# Side-chain replacements in a minibinder against a DUF1893 protein

The target is a DUF1893 domain-containing protein from unclassified bacteria.

Target sequence: MKEWQEKIDDLQQAGLTLQVEKAGRVIFASAEPMLKPLLLCLQRRRSDMAGATVIDKIVGRAAAYLCVEGKVAEVITPLASHGAQEVLQQAGIPLQAQRVVAQIMNRDNTGPCPMEQLAGQARSAEEFYQALSARIAVKQAQE

Starting binder: SSEEELKEVEDEVDEFVERLKERENAEVWPYEKSYRDGDVTYYEFFVLYRIDGEEYARYIYLELR

Backbone model:
Amino acid sequence: MKEWQEKIDDLQQAGLTLQVEKAGRVIFASAEPMLKPLLLCLQRRRSDMAGATVIDKIVGRAAAYLCVEGKVAEVITPLASHGAQEVLQQAGIPLQAQRVVAQIMNRDNTGPCPMEQLAGQARSAEEFYQALSARIAVKQAQE
Amino acid sequence: SSEEELKEVEDEVDEFVERLKERENAEVWPYEKSYRDGDVTYYEFFVLYRIDGEEYARYIYLELR
């Protein structure tokens, strides 16, 4: 078994959605769903995230953009999308995925899920990060 | 109610999975995860499926109090 596949098994056995490693140490870990863990890591641990290995449960275009913004060294996941492959390839970041799907679908199975739609509108990792941050700030102000 | 909304999604996922299982050209791998943070419980439903060699991931996310 390849070392990166073992990291996927470890993530799943631990019940985690995200683990970020650097220099043999775990610098961030979370079991929370969706993009929240990656966003929090980027917001709170940006300098540690740079050059790190990201092991994430599911990597679509949105998660890939956050990894690019964080300047990670590599991404490991059991499940990635074609959009994630494109984003990471353009940034020169290696991706190791057990399975790649054409698209991560919304609840009704009619199109991309909402975060993939937002990511599809962005032209860069920075643009996506700003759009996501703005969306979260608006939601918090309304509540 | 939160209980009714969760049941509706669970039934929806189960029906989708059963429909895929009835197809000879499809394979399906469903799973779910939940997590509690304070008064909110988060649910993720994933249905990984393959139809005629093309793979997809259907994703449903809920926040329930």

All structures and effects described here came from comparing computed models, and none was measured.

## Step 1: E12S, Y49D, Y59F and L62M

These replacements fell in the binder's first helix (E12), third strand (Y49) and fourth strand (Y59, L62). The starting design had no reliable docked position, so the old residues had no assignable partners.

Predicted binding was essentially unchanged, and the start remained the parent sequence. D49 hydrogen-bonded to target N109 and F59 lay against target M34, I58 and I104, while S12 and M62 found no lasting contact.

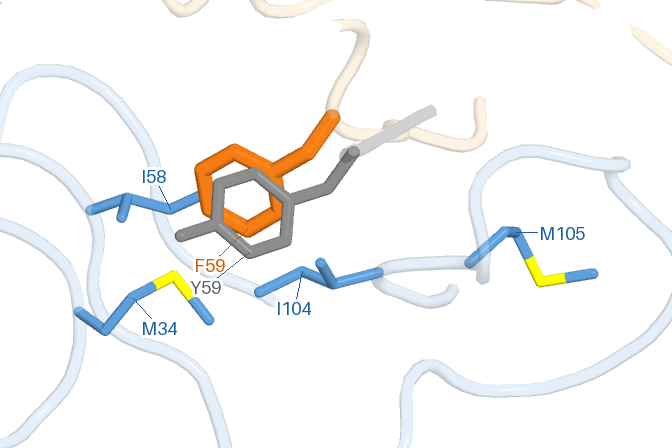
Y59F near target M34, I58, I104 and M105, with the old side chain gray, the new one orange and target residues blue. Throughout, dashed lines are the polar contacts of just the one model drawn; a bond that most other predictions lack is treated as absent in the text.

## Step 2: F46G

This removed the ring of binder F46 in the third strand, whose partners were likewise unknown.

The variant was a poorer predicted binder and was dropped. It also failed to dock convincingly, so no contacts explained the result, although glycine offers little surface to bury and tends to weaken strands.

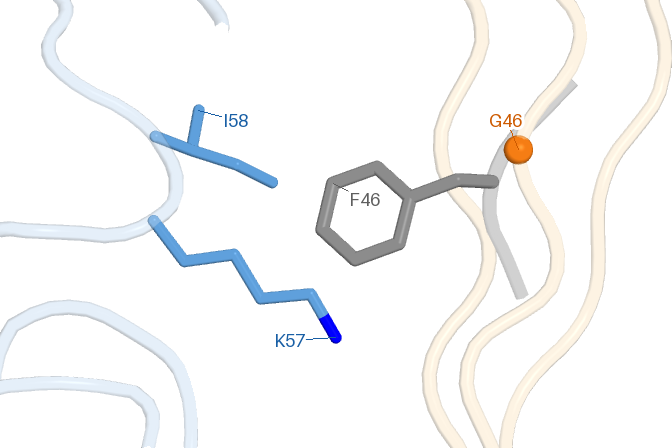
F46G with target K57 and I58.

## Step 3: R58M

Binder R58, in the fourth strand and still without defined contacts, became methionine.

The modelled interface improved greatly, and this became the parent sequence. The binder now docked, with M58 resting against target R107. Arginine may have been repelled by that positive charge, whereas methionine could lie along the hydrocarbon part of the target's side chain.

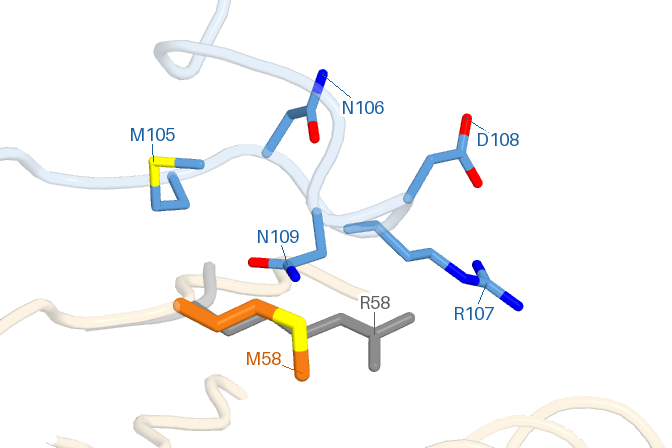
R58M beside the target stretch from M105 to N109, including R107.

## Step 4: Y42D, E44R, F46L and Y49F

All four positions lay in the binder's third strand. Y42 had hydrogen-bonded to the backbone of target A31 and covered target E32 and P33, and E44 had formed a salt bridge with target K57. F46 had touched target K57, I58 and L79, and Y49 had hydrogen-bonded to target N109.

The combination was predicted to bind far more weakly and was discarded. D42 had no stable partner, R44 lay on target P33, L46 kept only target L79, and F49 touched target N109 without a hydrogen bond. Salt bridges to target K57 and R99 appeared elsewhere, while one to target R107 vanished. The lost aromatic surface and polar bonds probably both mattered, but no replacement could be singled out.

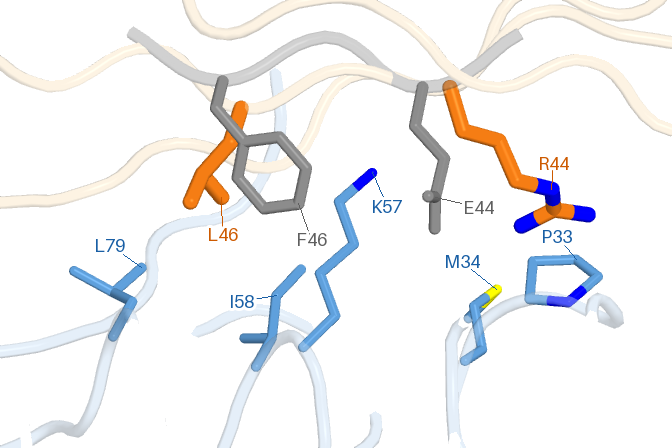
F46L and E44R with target P33, M34, K57, I58 and L79.

## Step 5: R36Y, D39W, A57N and Y59E

Binder R36, in the second strand, had touched target G15 and A31 and hydrogen-bonded to the G15 backbone. Loop residue D39 had sat near the like-charged target E32. In the fourth strand, A57 had contacted target V101 and paired backbones with target Q103 and M105, while Y59 had touched target M34 and also paired with M105.

Together these were predicted to destabilize the complex severely, and none was kept. No dependable docking remained. Polar groups facing nonpolar residues may have disrupted the strand pairing, though the other two replacements could have contributed.

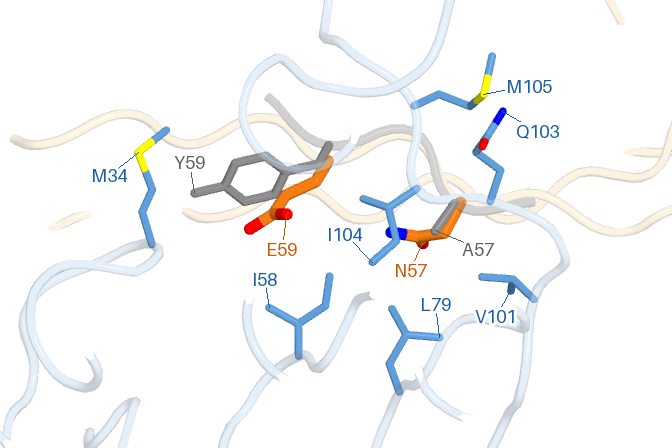
A57N and Y59E with target residues including M34, V101, Q103 and M105.

## Step 6: F16H, S34M, F46E and A57S

Binder F16, in the first helix, had leaned on target N109, and S34, in the second strand, had hydrogen-bonded to target K57. F46 had covered target K57, I58 and L79, and A57 had sat by target V101 within the paired strand.

The modelled interface deteriorated sharply, leaving the parent sequence in place. The binder again lost its defined position. Three nonpolar contact residues had become more polar, a plausible cause, but their separate effects were unresolved.

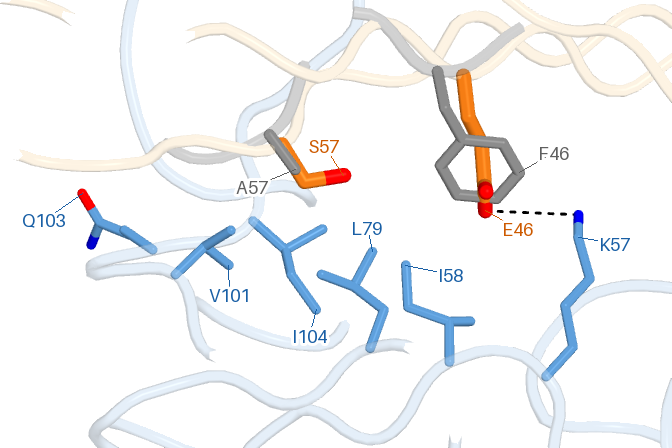
A57S and F46E with target residues including K57, I58, L79 and V101.

## Step 7: Y35R

Binder Y35, in the second strand, had made no persistent contact with the target.

Arginine here was predicted to diminish binding greatly and was not retained. It merely grazed target A31, while binder Y42 lost its hydrogen bond to that residue and its contact with target P33. The contacts hardly explained so large a loss; the tyrosine may have supported the binder's own sheet.

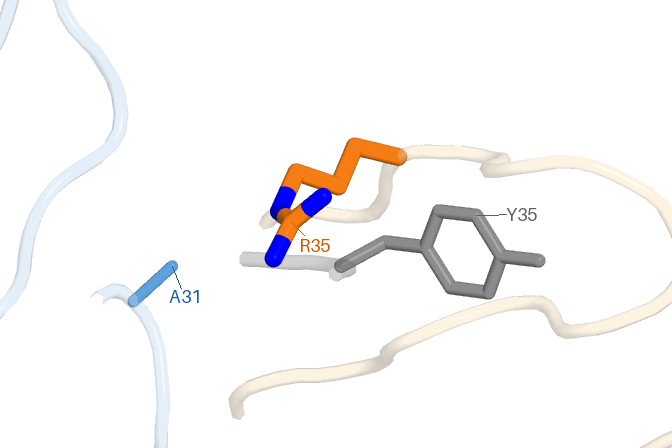
Y35R near target A31.

## Step 8: Y61V

Binder Y61, in the fourth strand, had rested on target P33 and M34.

The valine variant was predicted to bind more weakly and was set aside. V61 reached the same residues, but binder Y59 lost its backbone hydrogen bond with target M105. The smaller side chain probably covered the proline and methionine less fully.

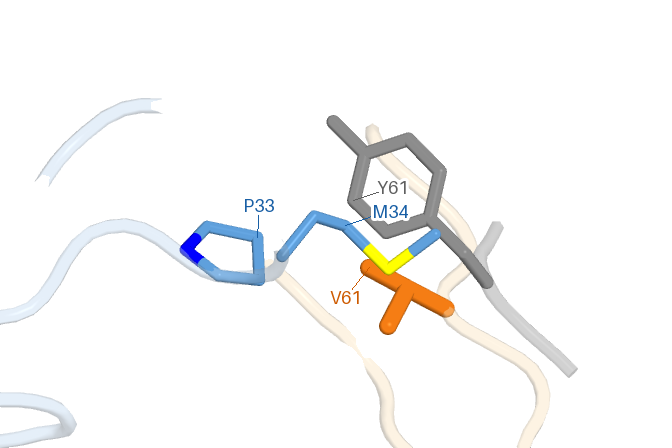
Y61V against target P33 and M34.

## Step 9: E44H, E55L, M58I and Y61F

Binder E44 had formed a salt bridge with target K57. E55, in the fourth strand, had formed one with target R99, touched target V101 and paired backbones with target A102. M58 had lain against target R107, and Y61 against target P33 and M34.

This set made a better predicted binder, and all four replacements entered the parent sequence. H44 contacted target T17 and P33 and hydrogen-bonded to the backbone of target A31, a bond that binder Y42 gave up. L55 kept the contacts with target V101 and A102, I58 touched target N106 as well as R107, and F61 stayed on target P33 and M34. Binder R36 also reached target A14 and L16.

Closer packing may have outweighed the lost salt bridges, which often contribute little when exposed to water. The credit belonged to the set as a whole.

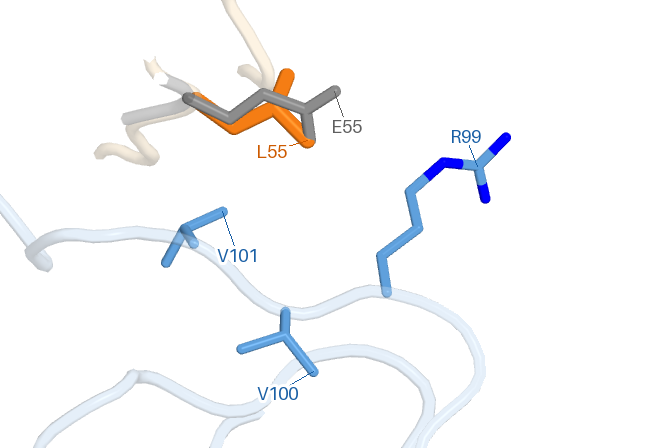
E55L beside target R99, V100 and V101.

## Step 10: F61V

The newly installed binder F61, lying on target P33 and M34, was replaced by valine.

This was predicted to destabilize the complex greatly, so F61 stayed. The variant could not be placed reliably on the target. Valine had now fallen short of both tyrosine and phenylalanine, suggesting that this patch needed a broad ring more than a hydroxyl.

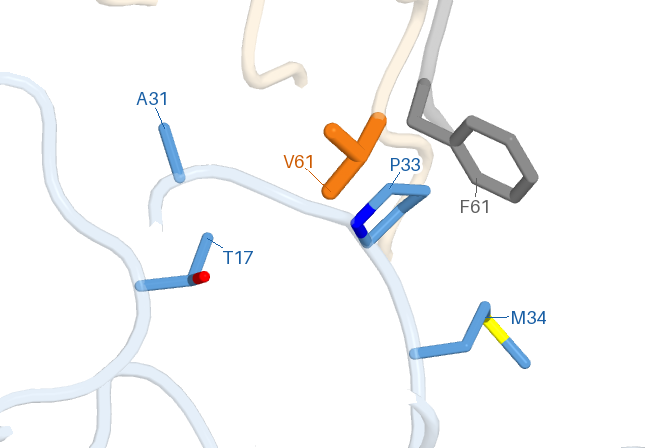
F61V, laid onto the earlier design's pose, with target T17, A31, P33 and M34.

## Step 11: F16Y

This added a hydroxyl to binder F16, the helix residue that had touched target N109.

The result was a much poorer predicted binder and was rejected. Y16 lay against target R107 and hydrogen-bonded to the backbone of target R107 and D108, while binder I58 shifted from target N106 to N109. The new bonds may not have repaid the cost of stripping water from the hydroxyl and rearranging the contact, but the contacts alone left the size of the loss unexplained.

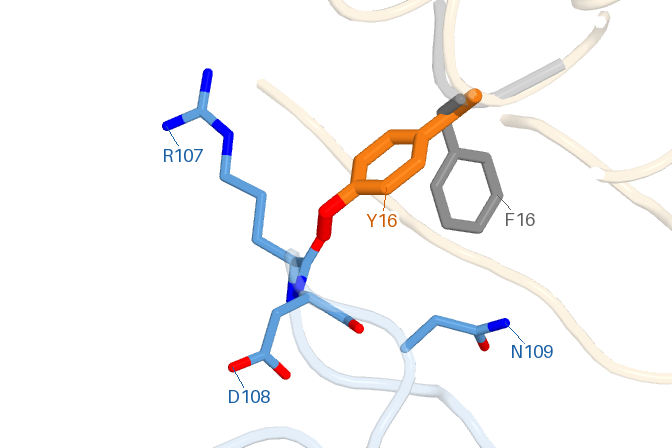
F16Y beside target R107, D108 and N109.

## Step 12: L48E

Binder L48, in the third strand, had been in contact with target R99.

The modelled interface deteriorated drastically, and leucine was kept. Despite the prospect of a salt bridge, no credible docked arrangement emerged. Leucine probably suited the arginine's hydrocarbon stem and its surroundings, where a partly buried carboxylate would have been costly.

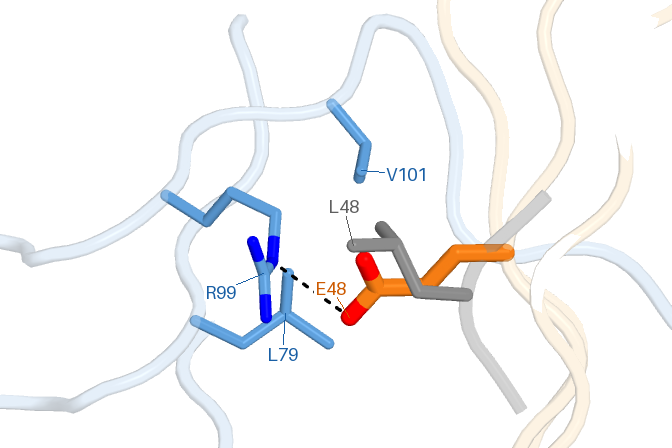
L48E with target L79, R99 and V101.

## Step 13: Y59F

This took the hydroxyl off binder Y59, which had spanned target P33, M34 and I58.

The replacement was predicted to diminish binding and was not carried forward. F59 kept target I58 but traded P33 and M34 for L79, and binder R36 and Y42 lost contacts with target G15, L16 and A31. The hydroxyl may have helped orient the ring, although no hydrogen bond from it was evident. In step 1, the different background and accompanying replacements could have masked this cost.

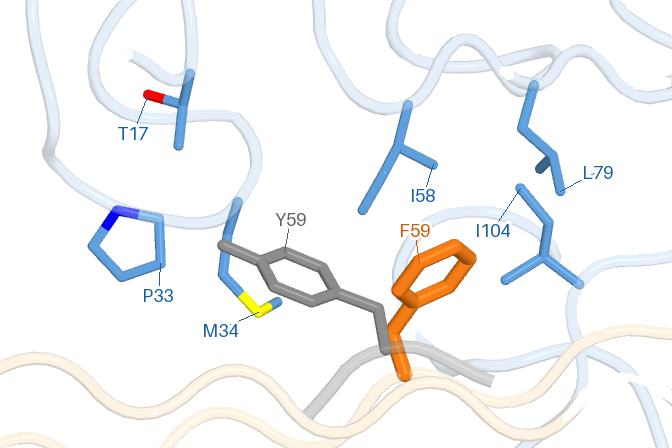
Y59F among target residues including P33, M34, I58 and L79.

## Step 14: E12D

Binder E12, in the first helix, had both lain against target R107 and formed a salt bridge with it.

The shorter acid was predicted to bind more weakly, so the parent sequence stood. D12 preserved the salt bridge but not the packing. Glutamate's extra methylene probably supplied useful contact, and aspartate is also less favorable in helices.

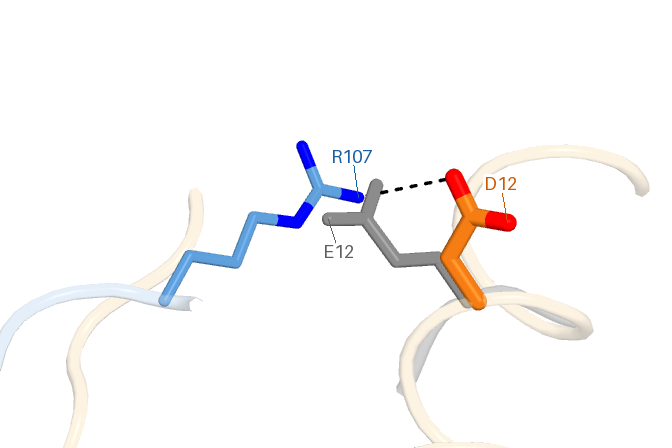
E12D opposite target R107.

## Step 15: F46M

In the current parent sequence, binder F46 had covered target K57 and I58.

Methionine gave a far poorer predicted binder and was abandoned. It only brushed target L79, and binder R36 lost its hold on target A14, G15 and L16. A rigid ring seemed to fill this site in a way a flexible chain could not, consistent with the losses in the variants carrying glycine, leucine or glutamate here.

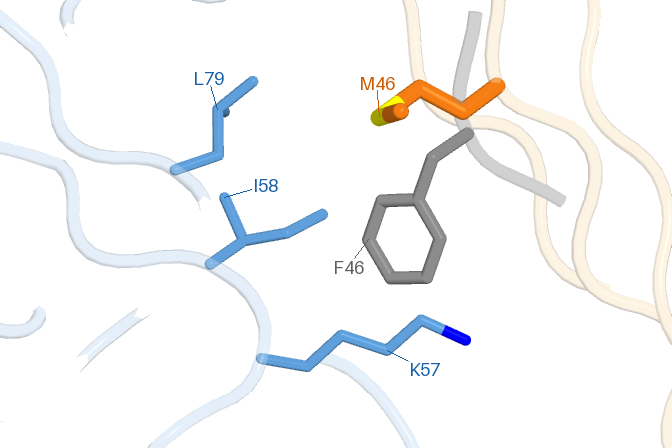
F46M with target K57, I58 and L79.

## Step 16: S34Y

By this point binder S34, in the second strand, had only glancing contact with target Q12 and K57.

Tyrosine was predicted to boost binding and was adopted. Y34 lay across target Q12, G15 and L16 and hydrogen-bonded to the L16 backbone, while binder Y59 gained contact with target K57. The larger residue probably filled space that serine had left open.

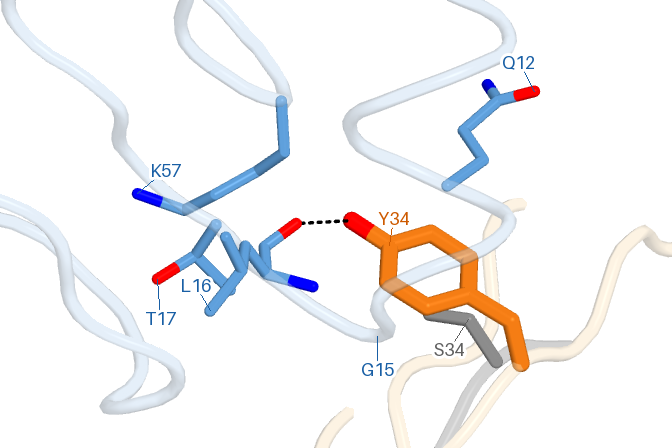
S34Y with target Q12, G15, L16, T17 and K57.

## What the predictions favor against this target

The step 16 design was the best overall, a far better predicted binder than the start, with a confidently modelled interface. It carried S34Y, E44H, E55L, R58I and Y61F.

Final binder: SSEEELKEVEDEVDEFVERLKERENAEVWPYEKYYRDGDVTYYHFFVLYRIDGELYAIYIFLELR

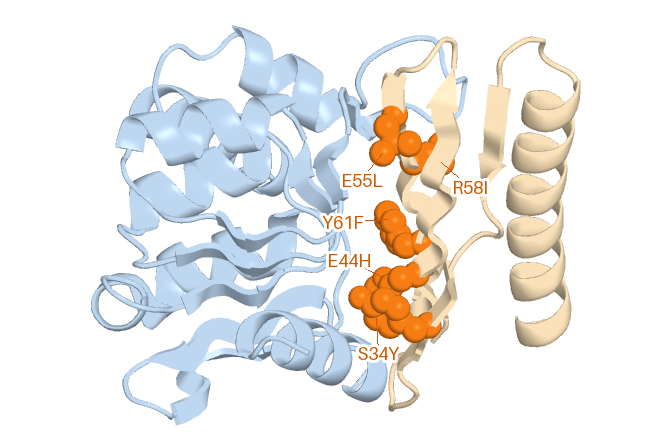
The final complex, with the target pale blue, the binder pale orange and side chains that differ from the start as orange spheres.

The predictions favor a binder strand that pairs with target A102, Q103 and M105 through positions 55 and 57, with leucine and alanine there in the best design. Aromatic rings are preferred at binder F46, Y59 and F61, covering target P33, M34, K57 and I58. Binder Y34, R36, Y42 and H44 extend the interface over target Q12 to T17 and A31 to P33, combining packing with hydrogen bonds to the target backbone.

Around target R107 and N109, the models favor methionine or isoleucine at binder position 58, glutamate at 12 and phenylalanine at 16, with Y49 supplying a hydrogen bond. Target R99 is better met by leucine than by an acid at binder position 48.

The predictions argue against arginine at binder positions 35 and 58, non-aromatic residues at 46 and 61, adding a hydroxyl at 16 and removing one at 59. Polar replacements at 57 appeared only in poorly performing combinations, so that warning is less certain.